# Sequence changes in a nanobody against a cystatin domain-containing protein

The target is a cystatin domain-containing protein.

Target sequence: MAQKYYILILLLSLSSIPGHFSDSAVGRKGLAGGWQAIKNANDPIIQEIGKFAVAAFNLVHNKNLVFQGVIKGETQIVAGTNFRLTISVKDMDVSMNVSINYQATVFDQPWTHTRNLTSFKPM

Starting nanobody (the binder), numbered sequentially along the chain: QVQLVESGGGSVQAGGSLRLSCAASGSTSSISAMAWFRQAPGKGREGVAVIVYQPIYIDAVKGRFTISQDNAKNTLYLQMNSLKPEDTAMYYCAAEEPDDSGDVITNAKSMDYWGQGTQVTVSS

Co-folded model of the target and the binder:
Amino acid sequence: MAQKYYILILLLSLSSIPGHFSDSAVGRKGLAGGWQAIKNANDPIIQEIGKFAVAAFNLVHNKNLVFQGVIKGETQIVAGTNFRLTISVKDMDVSMNVSINYQATVFDQPWTHTRNLTSFKPM
Amino acid sequence: QVQLVESGGGSVQAGGSLRLSCAASGSTSSISAMAWFRQAPGKGREGVAVIVYQPIYIDAVKGRFTISQDNAKNTLYLQMNSLKPEDTAMYYCAAEEPDDSGDVITNAKSMDYWGQGTQVTVSS
């Protein structure tokens, strides 16, 4: 069940072909090494990348962060896409009532099924 | 209720390979994350790999271990290559149901179901 849901999200990401994304969302500024603002952070694909980042951080560092949402971010085209996201979380080991922000970087390369959390820092 | 049963453990020499299996049964449609954890003698239980949205690995096993699922069999796998003595541990399959918001946490405290474990021993 979890793998079917995972595959379905990945297929939806692939159906958003880079050409469509490049033509409408990114414009002509998408040079390798350049960062471009994400126009709609509430896009389900962007939120899914944010959830992956928090889950990866929790596993690796044995943390208890609860994803609250991606607030904003940027993309960078590098034979794949780097996502740099500001993510709101709650740290259940500290307080259930306080949201804190982290900046996460996720590398995503759908055609090789590669996704890695490369940075996760408090803001 | 979900039941998890691990298999595939054993003894190998360093550099060898093993493939662990975890058969899930019961109300498995309620599961959002499945994971492998391990516990070495005298140490705490640590996460190894989880499948939630994409496979996630701890650094110690990246490039050597591969987590995967077989949709048809409700079975989770851990392919372990290039094994090291440091990989010696009891390996546990675990599963997490989502909270009311549909989210999972993916740490040992958040897992709702655990298997009995399967021993992996890597000799020098």

All structures and effects described here are computational predictions, assessed at the binding interface rather than measured.

## 1. Mutant V52F

V52F, in CDR2 of the binder, is predicted to improve binding greatly. Val52 has no consistent contact with the target, whereas the new phenylalanine rests against Lys51, Phe52 and Ala55 of a target helix, probably filling space that valine cannot reach. Binder Tyr53 loses target Lys51, but binder Gln54, Asp103 and Thr106 gain packing against target His113, Lys51 and Ala55, respectively. This mutant becomes the parent sequence.

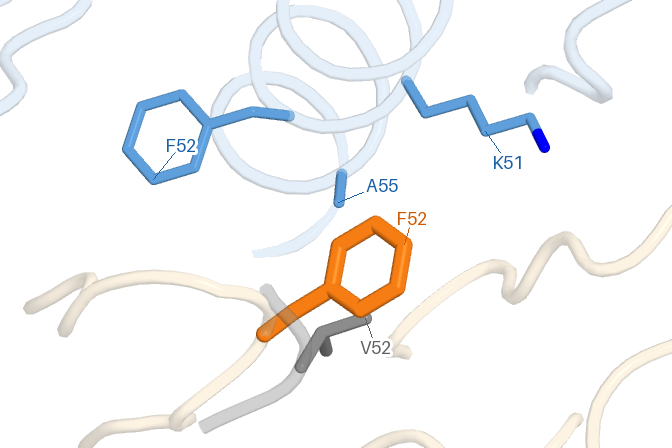
V52F, with the old side chain in gray, the new one in orange, and target Lys51, Phe52 and Ala55 in blue. Only one of the repeated predictions is pictured each time, with dashes for its possible hydrogen bonds; the description keeps to bonds found in a majority of the models.

## 2. Mutant G102Q

With G102Q, in CDR3, predicted affinity falls sharply. Binder Gly102 only grazes target Lys51, and the mutant cannot be placed reliably on the target, so its contacts are unknown. The loop may need the small size or backbone freedom of glycine here. The change is discarded.

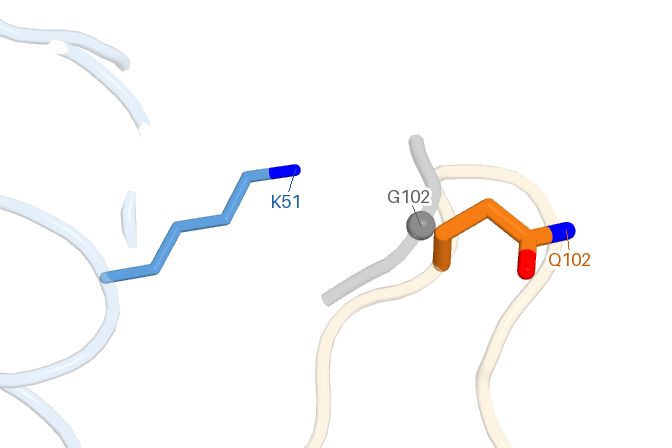
G102Q, shown with target Lys51.

## 3. Mutant Y53A/D59Y

The CDR2 changes Y53A and D59Y are together predicted to be very harmful. Alanine gives up the contact of binder Tyr53 with target Glu48, while Tyr59 reaches target Val60 from a previously unengaged position. The binder also shifts: its Phe52 leaves target Lys51 and Phe52, and its Gln54 leaves target His113. These losses plausibly outweigh the gain, although this mutant cannot separate the two changes. Neither is kept.

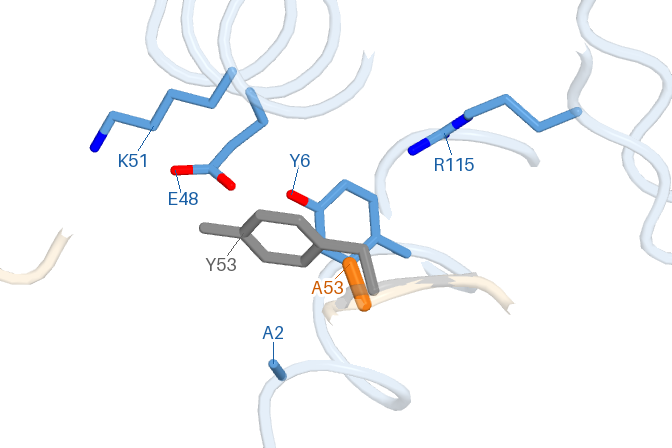
Y53A, shown with target residues including Glu48, Lys51 and Arg115.

## 4. Mutant Y53R/S101E

Predicted affinity is lower when Y53R in CDR2 is combined with S101E in CDR3. Binder Arg53 replaces packing against target Glu48 with a salt bridge, and Glu101, like the serine before it, only brushes target Lys51. Meanwhile, binder Phe52 loses target Phe52 and Ala55, and binder Gln54 loses target His113. The new charge pair apparently fails to make up for the disturbed packing, and the parent sequence stands.

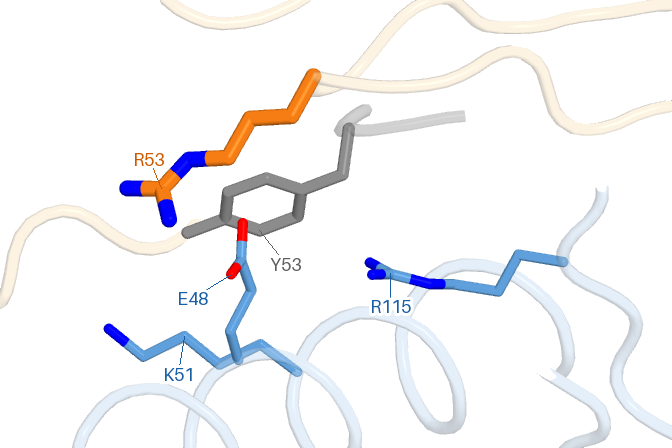
Y53R beside target Glu48, Lys51 and Arg115.

## 5. Mutant I105P

I105P, in CDR3, is predicted to impair binding severely. Binder Ile105 forms a backbone hydrogen bond with target Asn58 and lies against target Asn64 and Val66; the mutant yields no dependable arrangement for comparison. Proline lacks an amide hydrogen and restricts the backbone, either of which could disrupt these interactions. Ile105 is retained.

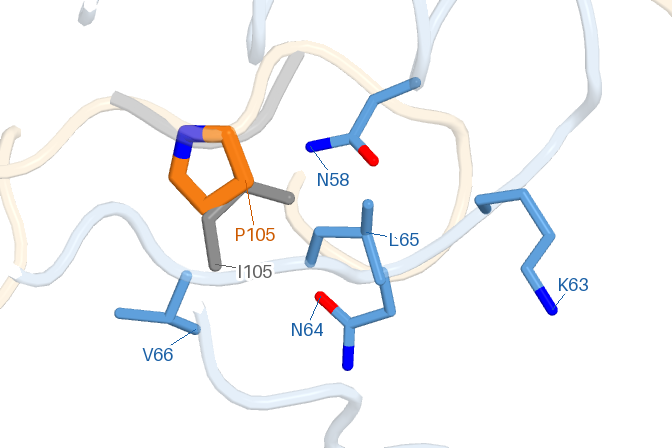
I105P, shown with target Asn58 and Lys63 through Val66.

## 6. Mutant S101W

The predicted effect of S101W, in CDR3, is negative. Binder Ser101 has marginal contact with target Lys51, and the much larger tryptophan finds no stable partner. Binder Gln54 also loses target His113, which suggests that the added bulk carries an indirect cost. The parent sequence is unchanged.

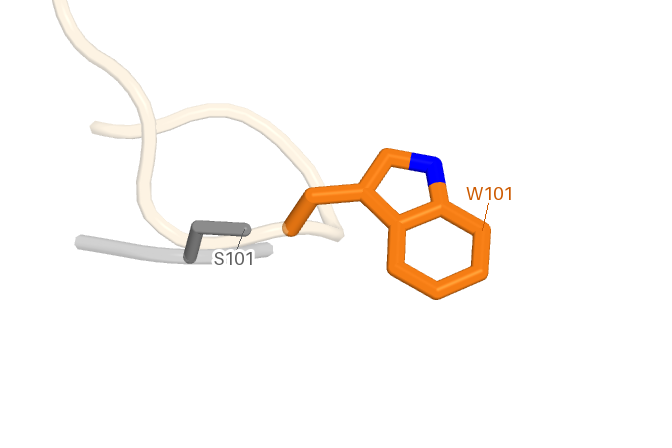
S101W, with the old binder laid onto the new pose and no target residue close enough to draw.

## 7. Mutant D103Y

Predicted affinity is far lower with D103Y, in CDR3. Aspartate and tyrosine both pack against target Lys51 and Phe67, so the contacts do not explain the drop. One possibility is that this part of the loop accommodates a bulky ring poorly. The change is not carried forward.

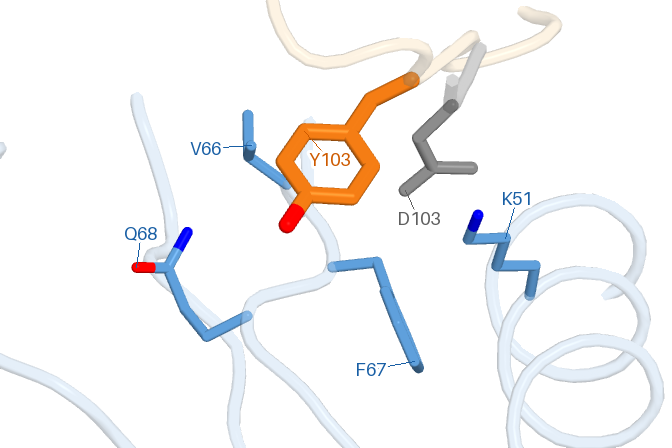
D103Y among target Lys51, Val66, Phe67 and Gln68.

## 8. Mutant I56M/D103V

Pairing I56M in CDR2 with D103V in CDR3 has a strongly negative predicted effect. In the parent sequence, binder Ile56 covers a hydrophobic patch of target Phe52, Ala55, Ala56 and Leu59, while Asp103 meets target Lys51 and Phe67. The mutant's placement is too uncertain to assign contacts. Flexible methionine may fit the patch less well, or branched valine may strain CDR3. Both changes are dropped.

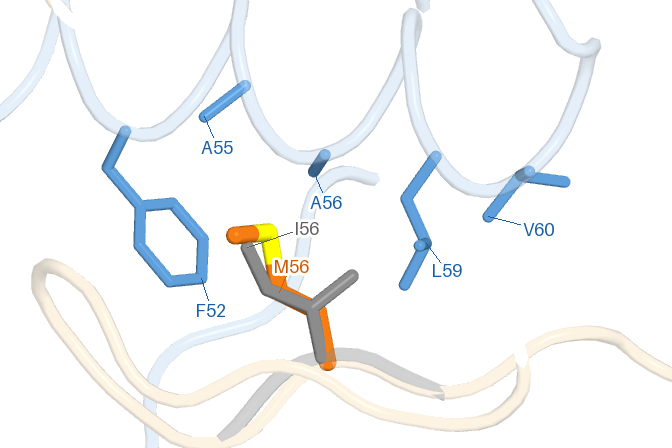
I56M, with the mutant laid onto the earlier design's pose, near target Phe52, Ala55, Ala56, Leu59 and Val60.

## 9. Mutant Y53N/Q54Y

With the adjacent CDR2 changes Y53N and Q54Y, predicted affinity rises. Binder position 53 trades packing against target Glu48 for a backbone hydrogen bond with His113 on a target strand. Tyr54 preserves the glutamine's contacts with target Phe52, His113 and Arg115 and adds Thr114, although binder Phe52 loses target Phe52. Closer engagement of the strand may account for the gain, but neither change can be credited alone. Both enter the parent sequence.

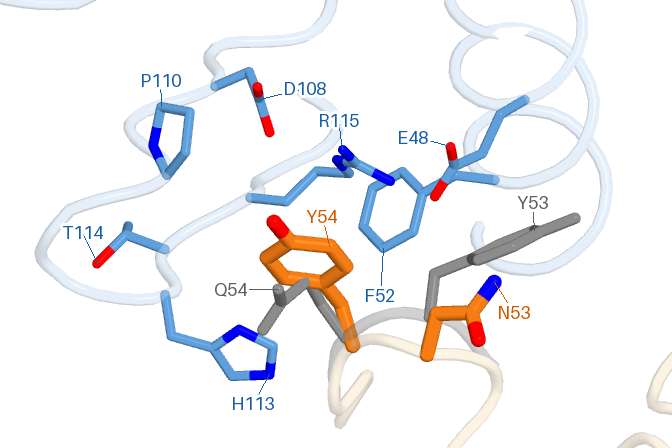
Y53N and Q54Y, with target residues including Glu48, Phe52, His113, Thr114 and Arg115.

## 10. Mutant Y54S

Y54S, in CDR2, is predicted to be harmful. Serine still touches target Phe52 and forms a hydrogen bond with Arg115, but it lacks the tyrosine's packing against target His113 and Thr114. The backbone hydrogen bond between binder Asn53 and target His113 also disappears. A broad ring seems to suit this strand better than a small polar group, and Tyr54 stays.

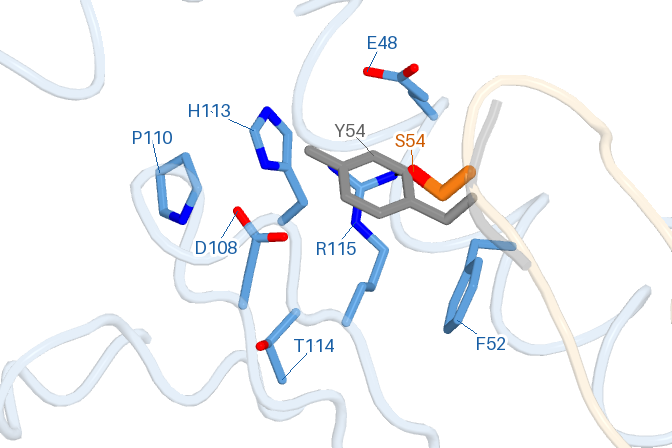
Y54S, with target residues including Phe52, His113, Thr114 and Arg115.

## 11. Mutant D103G

The CDR3 change D103G is predicted to be very helpful. In the current parent sequence, Asp103 packs against target Lys51 and Phe67 and forms a salt bridge with that lysine; glycine retains only a glancing contact with Lys51. In exchange, binder Ser101 now rests against target Phe67 and hydrogen-bonds to its backbone, and binder Phe52 regains target Phe52. Removing the side chain probably lets the loop settle more favorably, consistent with the poor result for tyrosine here. This mutant becomes the parent sequence.

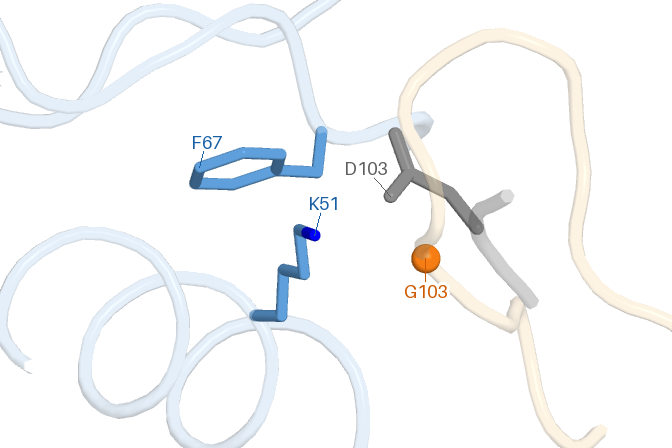
D103G beside target Lys51 and Phe67.

## 12. Mutant I105L/T106I

Together, I105L and T106I in CDR3 are predicted to impair binding greatly. Binder Leu105 keeps the backbone hydrogen bond with target Asn58 and the contact with Val66, but exchanges target Asn64 for Leu65. Binder Thr106 packs against target Ala55 and hydrogen-bonds to the backbone of Ala55 and Leu59, whereas isoleucine simply lies against Leu59. Binder Ser101 also loses its packing against target Phe67. The missing threonine hydroxyl is a plausible cause, though leucine may contribute. Neither change is adopted.

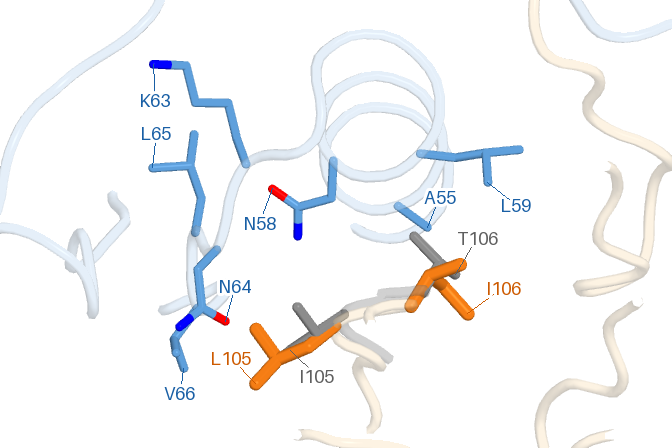
I105L and T106I, with target Ala55, Asn58, Leu59 and Lys63 through Val66.

## 13. Mutant D59Y

On its own, D59Y in CDR2 is predicted to be harmless, with no clear benefit. Tyrosine reaches target Val60, where aspartate has no lasting contact, but this appears to add little. The result points to Y53A as the likelier source of harm in mutant 3, although the parent sequence differs between the two. Binder Asp59 is retained.

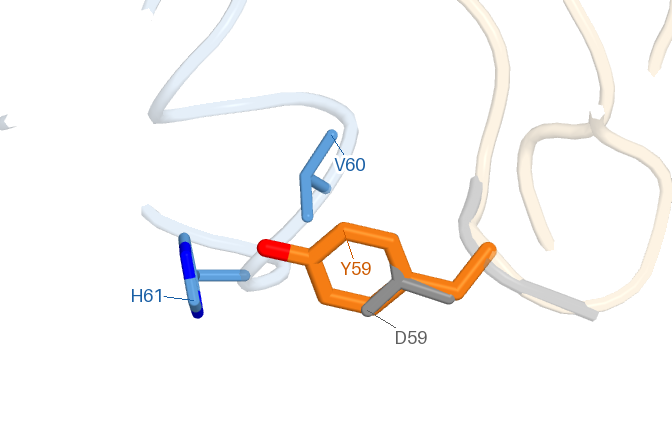
D59Y near target Val60 and His61.

## 14. Mutant T106Y

Predicted affinity falls steeply with T106Y, in CDR3. The threonine's hydrogen bonds to the backbone of target Ala55 and Leu59 vanish, and tyrosine merely skims target Asn58 and Leu59. Binder Phe52 also loses target Ala55, and binder Ser101 loses its hold on target Phe67. Taken with mutant 12, this suggests that the site needs a hydroxyl on a compact side chain. The change is discarded.

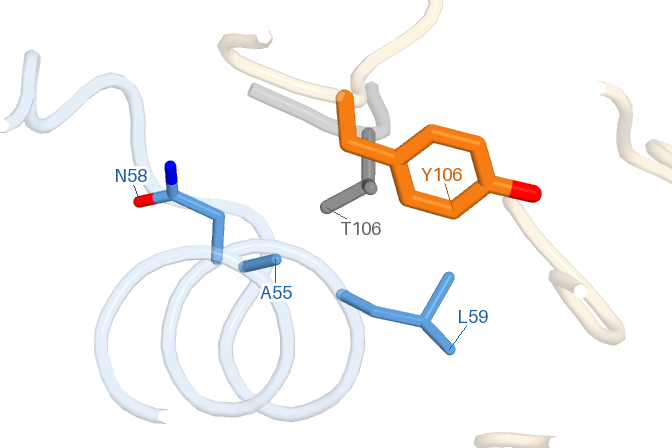
T106Y, shown with target Ala55, Asn58 and Leu59.

## 15. Mutant V50I/Y54D

The combined predicted effect of V50I and Y54D, both in CDR2, is strongly negative. Binder Ile50 contacts target Leu59 as valine does. Asp54 keeps target Phe52 and Arg115, forming a salt bridge with the latter, but loses His113 and Thr114; binder Ser101 also stops packing against target Phe67. The resemblance to Y54S suggests that removing the ring is costly, although V50I may share responsibility. The parent sequence stands.

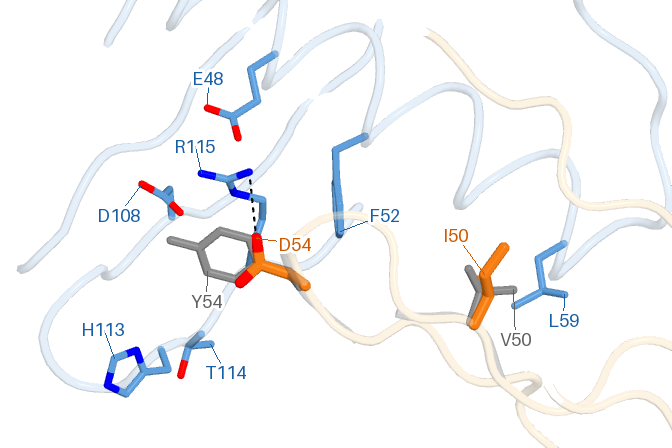
V50I and Y54D, with target residues including Phe52, Leu59, His113, Thr114 and Arg115.

## Final design and target preferences

The best design carries V52F, Y53N, Q54Y and D103G. Its predicted affinity is far higher than that of the starting nanobody, and its interface is modelled with confidence.

Final sequence: QVQLVESGGGSVQAGGSLRLSCAASGSTSSISAMAWFRQAPGKGREGVAVIFNYPIYIDAVKGRFTISQDNAKNTLYLQMNSLKPEDTAMYYCAAEEPDDSGGVITNAKSMDYWGQGTQVTVSS

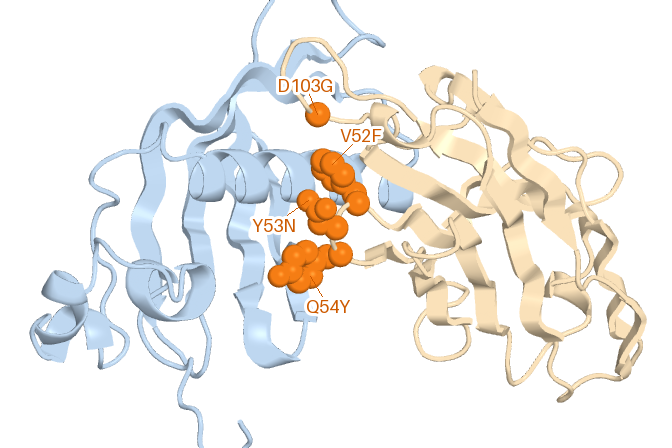
The whole final complex, with the target in pale blue, the binder in pale orange and the side chains that differ from the start as orange spheres.

In CDR2, the predictions favor hydrophobic coverage of the target helix from Lys51 to Leu59, supplied by an aromatic ring at binder position 52 and by aliphatic Val50, Ile56 and Ile58. They also favor binder Tyr54 against target His113 through Arg115, accompanied by the backbone hydrogen bond of binder Asn53, whose separate contribution is unknown.

In CDR3, the predictions favor small residues: binder Ser101 hydrogen-bonds with target Lys51 and Phe67, and glycines at 102 and 103 probably allow the loop to fit. Binder Ile105 provides nonpolar packing and a backbone hydrogen bond, while the compact polar side chains of Thr106 and Asn107 engage the target backbone at Ala55, Leu59 and Lys63.

The predictions disfavor added bulk at binder positions 101 to 103 and 106, proline at 105, and loss of the ring at 54. Salt bridges alone are a poor guide: the mutants that gain one with target Glu48 or Arg115 have lower predicted affinity, while D103G gives one up and is predicted to bind much better. Close fit and hydrogen bonds to the target backbone appear to matter more.